# Mutating a nanobody against phosphoenolpyruvate guanylyltransferase

The starting design is a 115-residue nanobody that sits across a helix and a neighbouring strand of phosphoenolpyruvate guanylyltransferase from Rubrobacter xylanophilus. All structures here are generated by a model, and all binding effects are predicted from them, not measured.

Target sequence: MSVFAVVPVKELRGAKSRLGAVLDPVGRAGLTLHMLRRVVPALRGAGLRRVLVVSPDPAVLEEARLLGAAGLRQEGFGLNAALEEGRRRALEEGAGALLALPADLPLIEPADVAALLEVAGEGPCAVISPDDARSGTNALLLRPPGALPFSFGPGSFGVHLQAALRRGVRVRVCERPNVAFDLDSPEDLARLEASGGVQYRPRRA

Starting design: QLQLVESGGGLVQAGGSMRLSCAASRNINNYVMGWHRQAPGKQRELVAKILLQYTAYADSVKGRFTISRDNTKNTVYLQMNSLKVEDTAVYYCAAESTQTWNDYWGQGTQVTVSS

The two are predicted to dock like this:
Amino acid sequence: MSVFAVVPVKELRGAKSRLGAVLDPVGRAGLTLHMLRRVVPALRGAGLRRVLVVSPDPAVLEEARLLGAAGLRQEGFGLNAALEEGRRRALEEGAGALLALPADLPLIEPADVAALLEVAGEGPCAVISPDDARSGTNALLLRPPGALPFSFGPGSFGVHLQAALRRGVRVRVCERPNVAFDLDSPEDLARLEASGGVQYRPRRA
Amino acid sequence: QLQLVESGGGLVQAGGSMRLSCAASRNINNYVMGWHRQAPGKQRELVAKILLQYTAYADSVKGRFTISRDNTKNTVYLQMNSLKVEDTAVYYCAAESTQTWNDYWGQGTQVTVSS
């Protein structure tokens, strides 16, 4: 059964706005593309042949194609709209399962994606991977692709869990450190730099 | 192996209340805990389920039944209010692992609602 990965990415100009205190717009765009260059290879390295990057930004779509993913121009507004548009395309292409994975996971590796796939197994389920605080959702694997509505955002770990319980969808929870760490704030960037990950020096105005 | 032991069943008049308990042999944080019931001659049906603080209910019991948990006692409860004769069934506690494909069931406890 084929698993499609859907990776939503914001327009680069508006990306990572919460990092504006430590990074200028060029730095934020560069960081966003850097993370995409980590996420797409991690998905492909885990054996996913169908990776769909969904974005309103042509530069993001071109980068996706250079990385061996397909690009889909986003028409609707926001993260969940991108995921729904990607789901629609994946279903049109015969997806049996869908992995929704935002691009802001700078530490993700093929082994982490493989773990998500292993936990999912072959049966109907929702595999939910929270952030460190168990507040948001950093990965969501659905078999079948329509098993749950997308409600990514603050508190989404609980919203996705609640939806699965209400719909009778088998719930799986997969917590891996590299999936739980998303880069959103200056504190996150400092933590990443301290661990020997992405090295970036702030450009101030 | 997770073991589940139900208690609290019995006979109750329509309109009355009853609380069922399900004691688990291990911590329940990694399990979707649930109550199912089977009336004579009918298929087993979901009544309520809980994972962490998140709950879901069958339409037939919504507003009358409340599932809850006490993690320090590894125990899940079903508070049943405004009981109807139609609620008469054997009630089973179930656990679905969020980490494996293993499911566990209790032995069941009888609830009989008389008019």

Numbering runs sequentially along each chain, without an antibody scheme. The binder's CDR2 loop covers the target helix from G158 to R166, using K49, L51, Y54, T55 and A56, with help from V32 of CDR1. CDR3 follows target R170 to V173: binder T98 pairs backbone to backbone with V173, binder W101 rests against R170 and R172, and binder D103 forms a salt bridge with R170. Each trial mutates the template, the best design so far, and is compared with it.

Trial 1. K49L/T55L/W101D comes out far ahead in the prediction. Binder W101 lay against target G123, R170 and R172, whereas D101 forms a salt bridge with R172. L49 keeps the contact with target L165, plausibly a better partner for leucine than for lysine, and L55 retains the backbone hydrogen bond to target Q162. Binder T98 and Q99 lose their backbone bonds to R172. No single mutation can be credited, and all three enter the template.

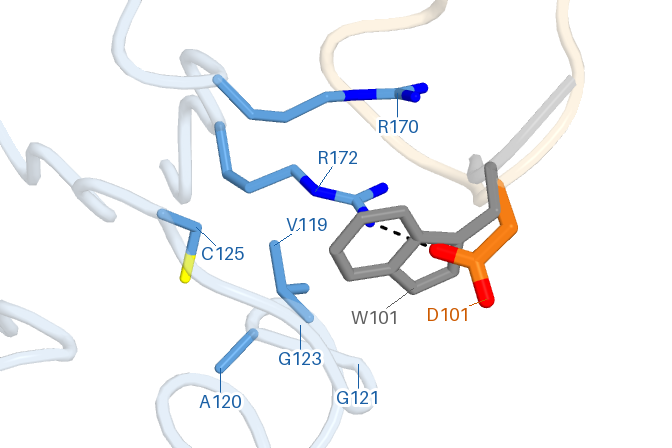
W101D near target R170 and R172, with the old side chain gray, the new one orange and target residues blue. These views use one predicted model apiece and draw its polar contacts as dashes; some don't hold up in repeat predictions, and the text doesn't count them.

Trial 2. T98L/D101E falls far behind in the prediction. L98 keeps the backbone pairing with target V173 but trades contact with R172 for V171. E101 preserves the R172 salt bridge and adds a hydrogen bond to the backbone of target E122, while binder L49 leaves L165. These modest shifts do not readily explain so large a drop.

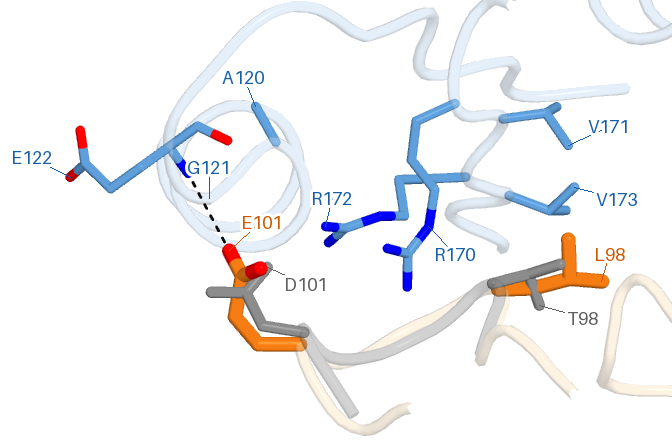
T98L/D101E with target E122, V171, R172 and V173.

Trial 3. T100W/D101Q/D103E is much less likely to bind, by the model. Neutral Q101 loses the salt bridge to target R172, and E103, though still acidic, loses the one to R170. W100 only grazes R172, where the T100 backbone bonded to both arginines. Binder E96 gains a salt bridge to R172, apparently too little compensation.

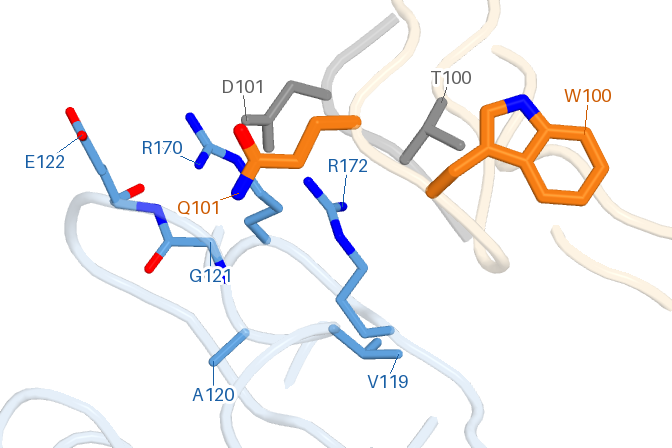
T100W/D101Q beside target G121, R170 and R172.

Trial 4. A56V/D101W puts the design far behind in the prediction. V56 touches target L165 and R166, as alanine did. The restored tryptophan lies against target G121 and R172 but cannot form a salt bridge, and binder L49 loses L165. The missing charge pair is a plausible cause, though it is not tested alone.

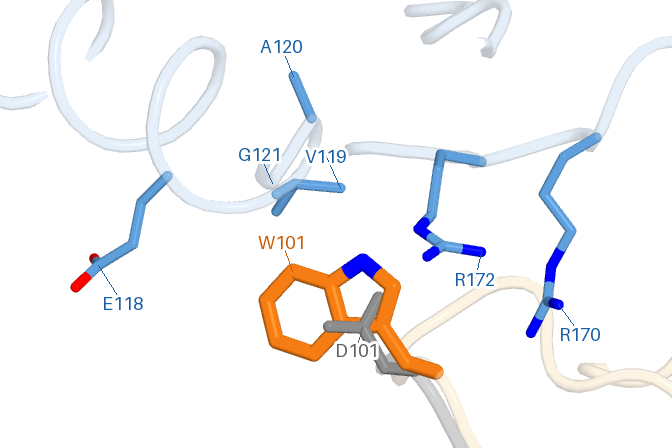
D101W among target G121, R170 and R172.

Trial 5. With L49M/L51D/Q99L, the model rates binding much less likely. In the template, L49 and L51 touch target L165 and L161, and Q99 hydrogen bonds to the backbone of target V173. The mutant has no reliable placement, so its contacts cannot be read. A carboxylate facing the nonpolar L161 would probably be costly, since it sheds water without gaining a partner.

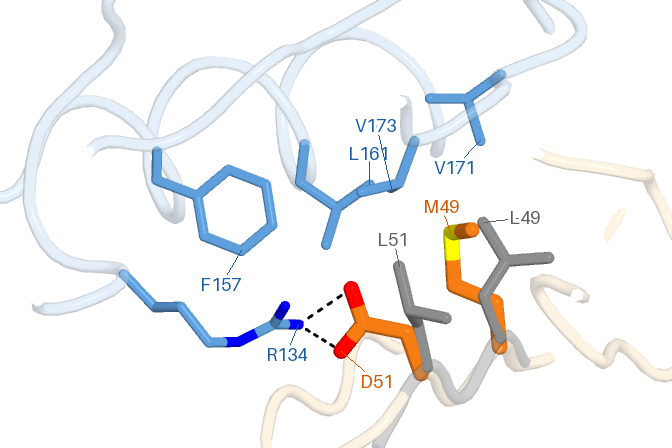
L49M/L51D with target F157 and L161, the old binder overlaid on the new pose.

Trial 6. Q99M/T100Y lands far behind in the prediction, and its position on the target is uncertain. Methionine cannot reproduce the side-chain hydrogen bond from Q99 to target V173. Tyrosine adds bulk where the T100 backbone bonded to target R170 and R172. Either change could unsettle CDR3.

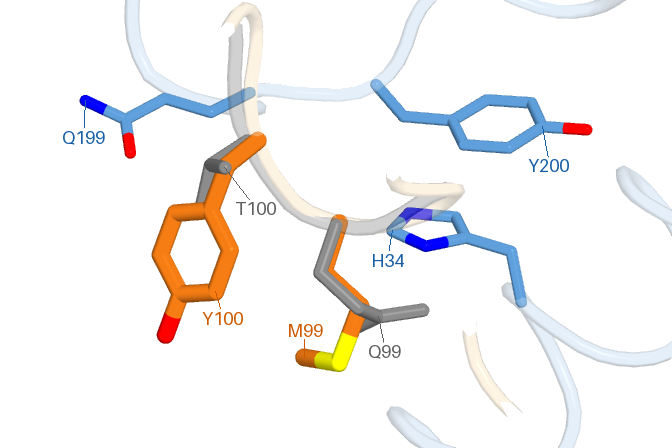
Q99M/T100Y with target H34, Q199 and Y200, the old binder superimposed on the new pose.

Trial 7. A56V/T98I/T100S is far less likely to bind, by the model. V56 and S100 keep their predecessors' contacts. I98 still pairs with target V173 but no longer touches R172, and binder Q99 loses its hydrogen bond to V173. A looser hold on the strand may contribute, but the contacts do not identify the responsible mutation.

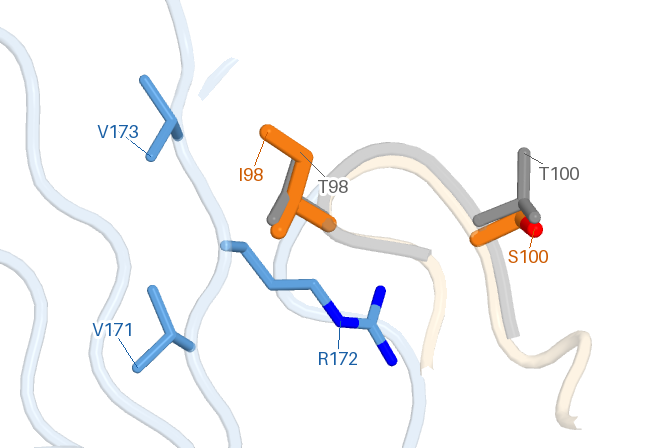
T98I/T100S along target V171, R172 and V173.

Trial 8. A56V/T100G comes out slightly ahead in the prediction. V56 offers more nonpolar surface to target L165 and R166. G100 gives up the backbone bonds to both strand arginines, while the backbone of binder S97 switches from target R170 to R172. Both mutations join the template. The small gain cannot be apportioned, but it suggests that A56V was not the main liability in trials 4 and 7.

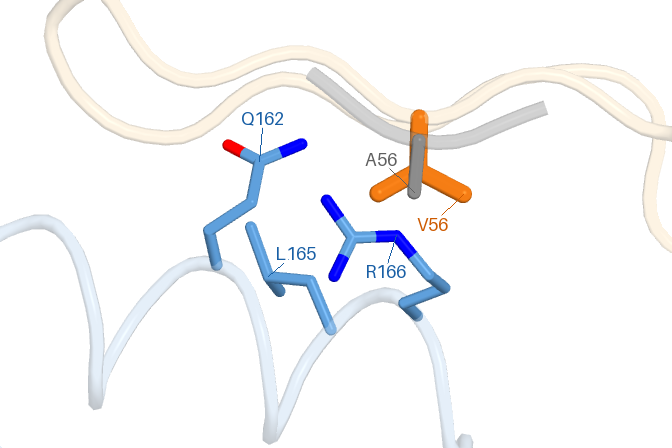
A56V facing target Q162, L165 and R166.

Trial 9. T98Y/G100D drops far behind in the prediction, with no dependable binding geometry. T98 sat against target R172 and V173, where an aromatic ring may crowd the backbone pairing. Aspartate might seem suited to the nearby R172, but it also removes the backbone freedom of glycine.

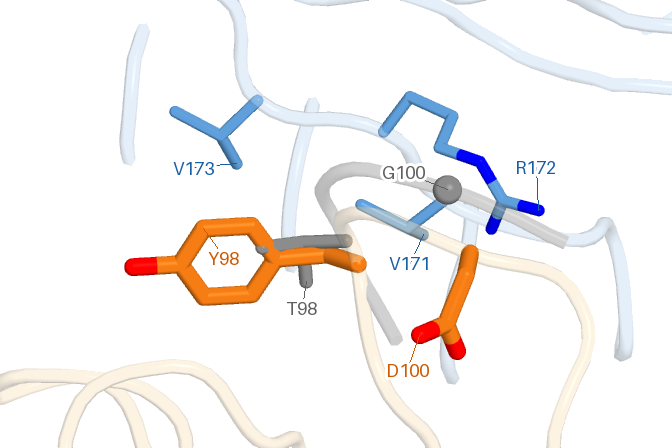
T98Y/G100D with target V171, R172 and V173.

Trial 10. L52E/G100S is less likely to bind, by the model. Position 52 exchanges a nonpolar contact with target F157 for a salt bridge with R134. S100 regains backbone bonds to target R170 and R172, and binder D101 adds a salt bridge to R170, but L49 loses target L165 and S97 its bond to R172. The added polar contacts seem not to repay these losses.

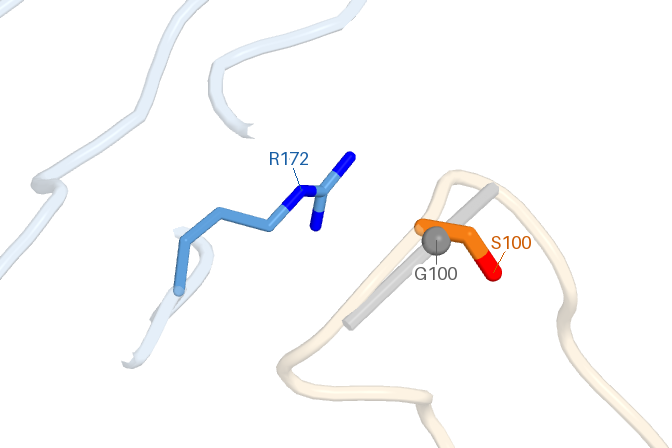
G100S next to target R172.

Trial 11. The prediction places L51V/E96W far behind the template, and the mutant settles into no clear pose. Valine shortens the side chain that reached target L161. Tryptophan replaces an acid that only brushed target R170, adding bulk and removing negative charge near the arginines. The two effects cannot be separated.

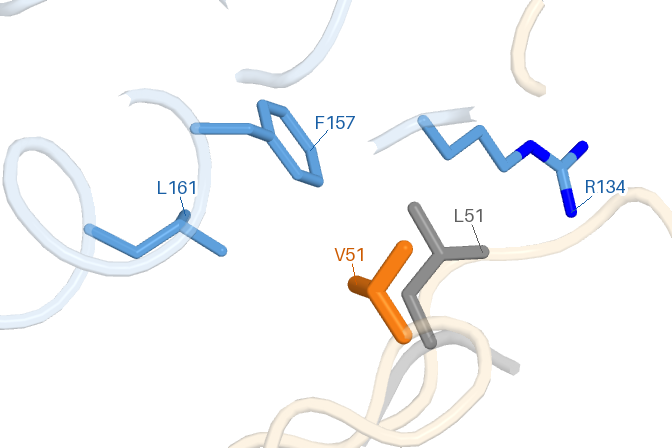
L51V with target R134, F157 and L161, the old binder overlaid on the new pose.

Trial 12. E96W/T98Q makes binding much less likely, by the model, again without a trustworthy placement. Glutamine puts a longer, more flexible side chain where T98 fitted against target R172 and V173. E96W is common to this trial and the previous one, which casts suspicion on it without isolating it.

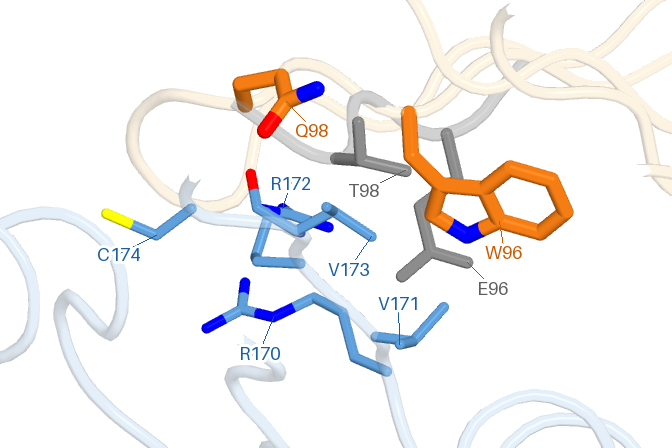
E96W/T98Q along target R170 to C174.

Trial 13. L49M/V56M comes out about level in the prediction. M49 only skims target L165, and M56 keeps L165 but loses R166. Binder S97 gains a backbone bond to target R170. These helix-facing positions appear to tolerate other nonpolar side chains. The template is unchanged.

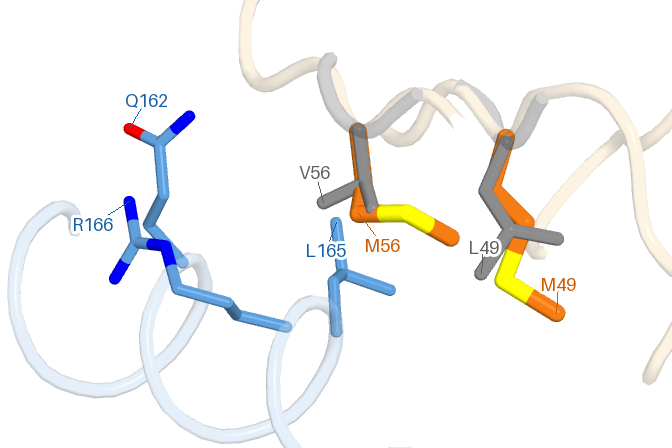
L49M/V56M opposite target Q162, L165 and R166.

Trial 14. E96T/Q99L finishes far behind in the prediction. The model cannot place this mutant with any certainty, so only the old contacts offer clues. Threonine removes the charge near target R170, and leucine lacks the amide through which Q99 bonded to the backbone of target V173.

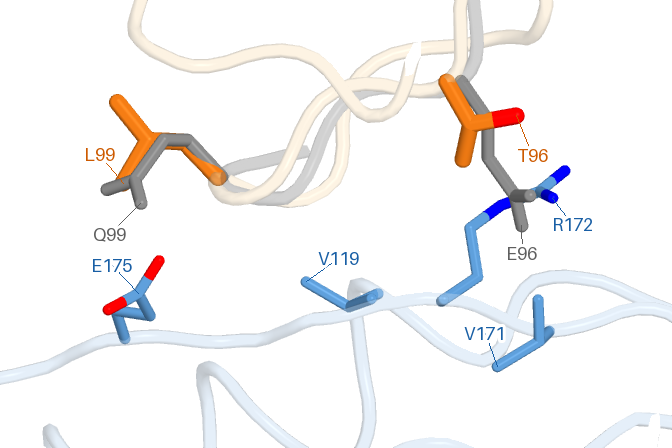
E96T/Q99L with target V119, V171, R172 and E175, the old binder superimposed on the new pose.

Trial 15. Q99I/G100T/D101W is much less likely to bind, by the model. I99 loses the hydrogen bond to target V173, and T100 makes only glancing contact with the arginines. D101, which in this template merely brushes target R172, becomes a tryptophan lying on E118, V119 and G121. Binder L49 and S97 also lose their contacts, and the new aromatic surface evidently does not compensate.

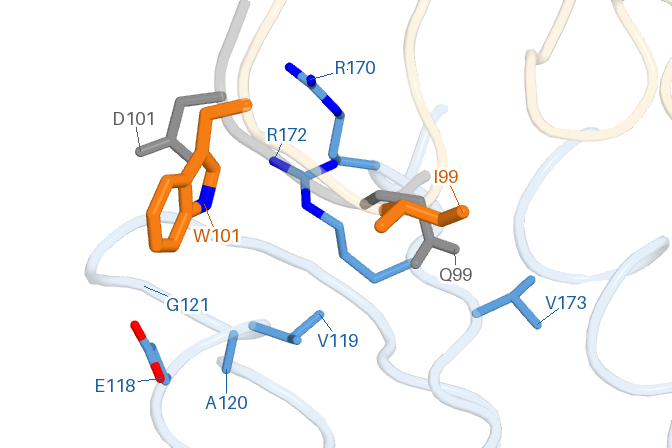
Q99I/D101W near target E118, V119, G121 and V173.

Trial 16. V56D/Q99E trails far behind in the prediction. D56 stays against target R166 without forming a salt bridge, and both it and binder L49 lose L165. E99 loses the bond to target V173, perhaps because a carboxylate cannot donate a hydrogen bond as an amide can. Nearby arginines seem insufficient to make these acids favorable.

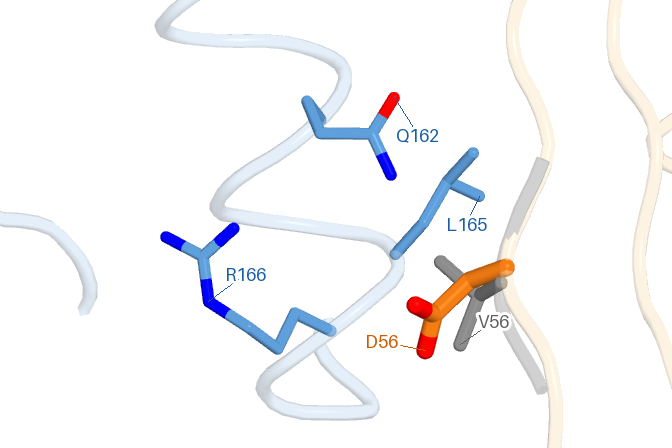
V56D beside target Q162, L165 and R166.

Trial 17. L52W/N102D comes out ahead in the prediction. L52 touched only target F157, whereas W52 spans R134, F157, V173 and E175. Binder Y54 gains contact with F157 and a hydrogen bond to the R134 backbone, and V56 reaches target Q162. Position 102 makes no consistent contact before or after. The broad indole ring is therefore the likelier source of the gain, though the added charge may help. Both mutations are carried forward.

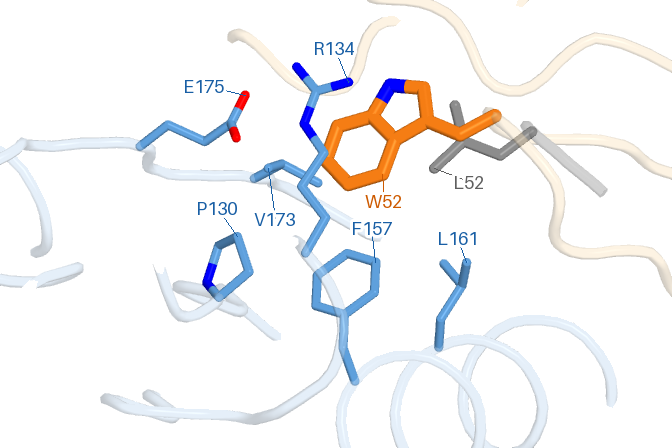
L52W among target R134, F157, V173 and E175.

Trial 18. V56T/T98I is about as likely to bind as the template, by the model. T56, similar in shape to valine, keeps target L165 and trades Q162 for R166. I98 preserves the pairing with target V173 but loses R172. Binder W52 exchanges target R134 and E175 for L161, and L49 leaves L165. Swapping one beta-branched residue for another seems tolerable here, but neither mutation is kept.

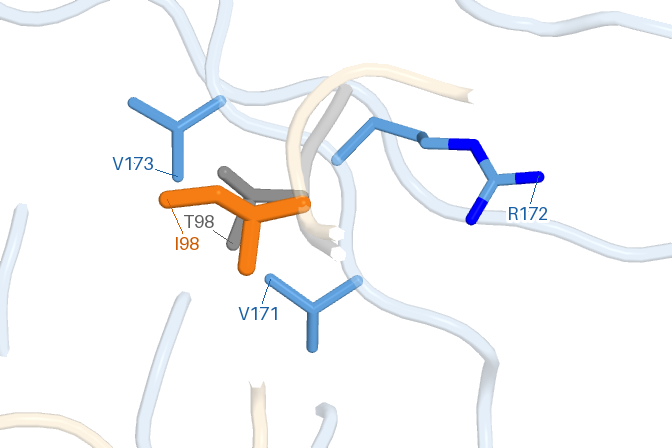
T98I against target V171, R172 and V173.

Trial 19. Y57E/Q99M comes out behind in the prediction. Neither residue at binder position 57 holds a contact with the target. M99 replaces the hydrogen bond to target V173 with faint contacts to V119, R172 and V173, and binder Y54 loses target R134 and F157. The result fits a role for the Q99 amide, although an indirect effect of Y57E remains possible.

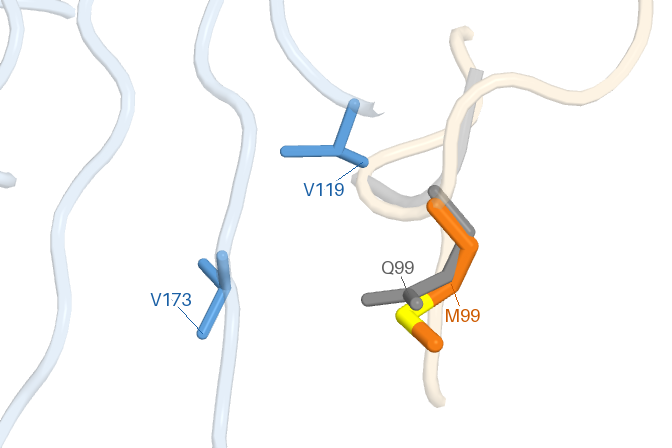
Q99M with target V119 and V173.

The best design overall is that of trial 17, which carries K49L/L52W/T55L/A56V/T100G/W101D/N102D. It comes out far ahead of the starting design in the prediction, and the model places it on the target with confidence.

Final design: QLQLVESGGGLVQAGGSMRLSCAASRNINNYVMGWHRQAPGKQRELVALILWQYLVYADSVKGRFTISRDNTKNTVYLQMNSLKVEDTAVYYCAAESTQGDDDYWGQGTQVTVSS

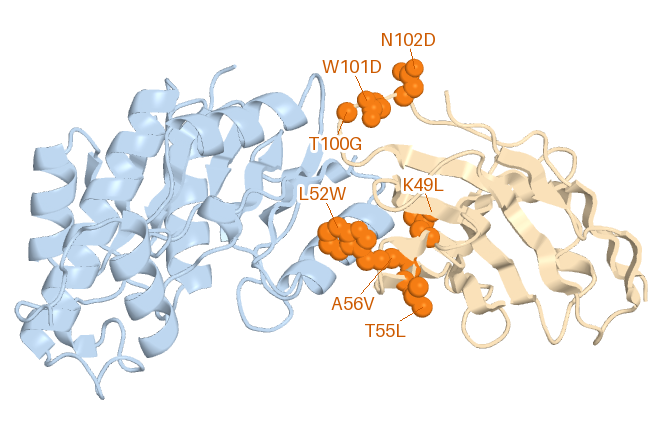
The final complex, with the target pale blue, the binder pale orange and side chains that differ from the start as orange spheres.

On the target helix, the predictions favor largely nonpolar cover: binder V32, L49 and V56 around L165, and L51 and Y54 on L161, with the L55 backbone bonded to Q162. Positions 49 and 56 accept some uncharged alternatives. At 52, a large aromatic side chain appears useful, reaching from target F157 to the strand and adjoining loops.

Along the target strand, the predictions favor hydrogen bonds from a compact CDR3. A beta-branched residue at binder 98 pairs with the V173 backbone, glutamine at 99 bonds to the same residue, and the S97 backbone engages R172. Binder D103 supplies the salt bridge to target R170. Aspartate is also favored at 101, although its early salt bridge does not persist in the final design.

The predictions argue against acids at binder 51, 52 and 56, aromatic bulk at 96, 98, 100 and 101, and replacement of Q99. Because every trial combines mutations, these preferences are inferences from recurring patterns. Extra salt bridges alone do not ensure better predicted binding, and the favored designs keep both the nonpolar cover on the helix and the hydrogen bonds to the strand.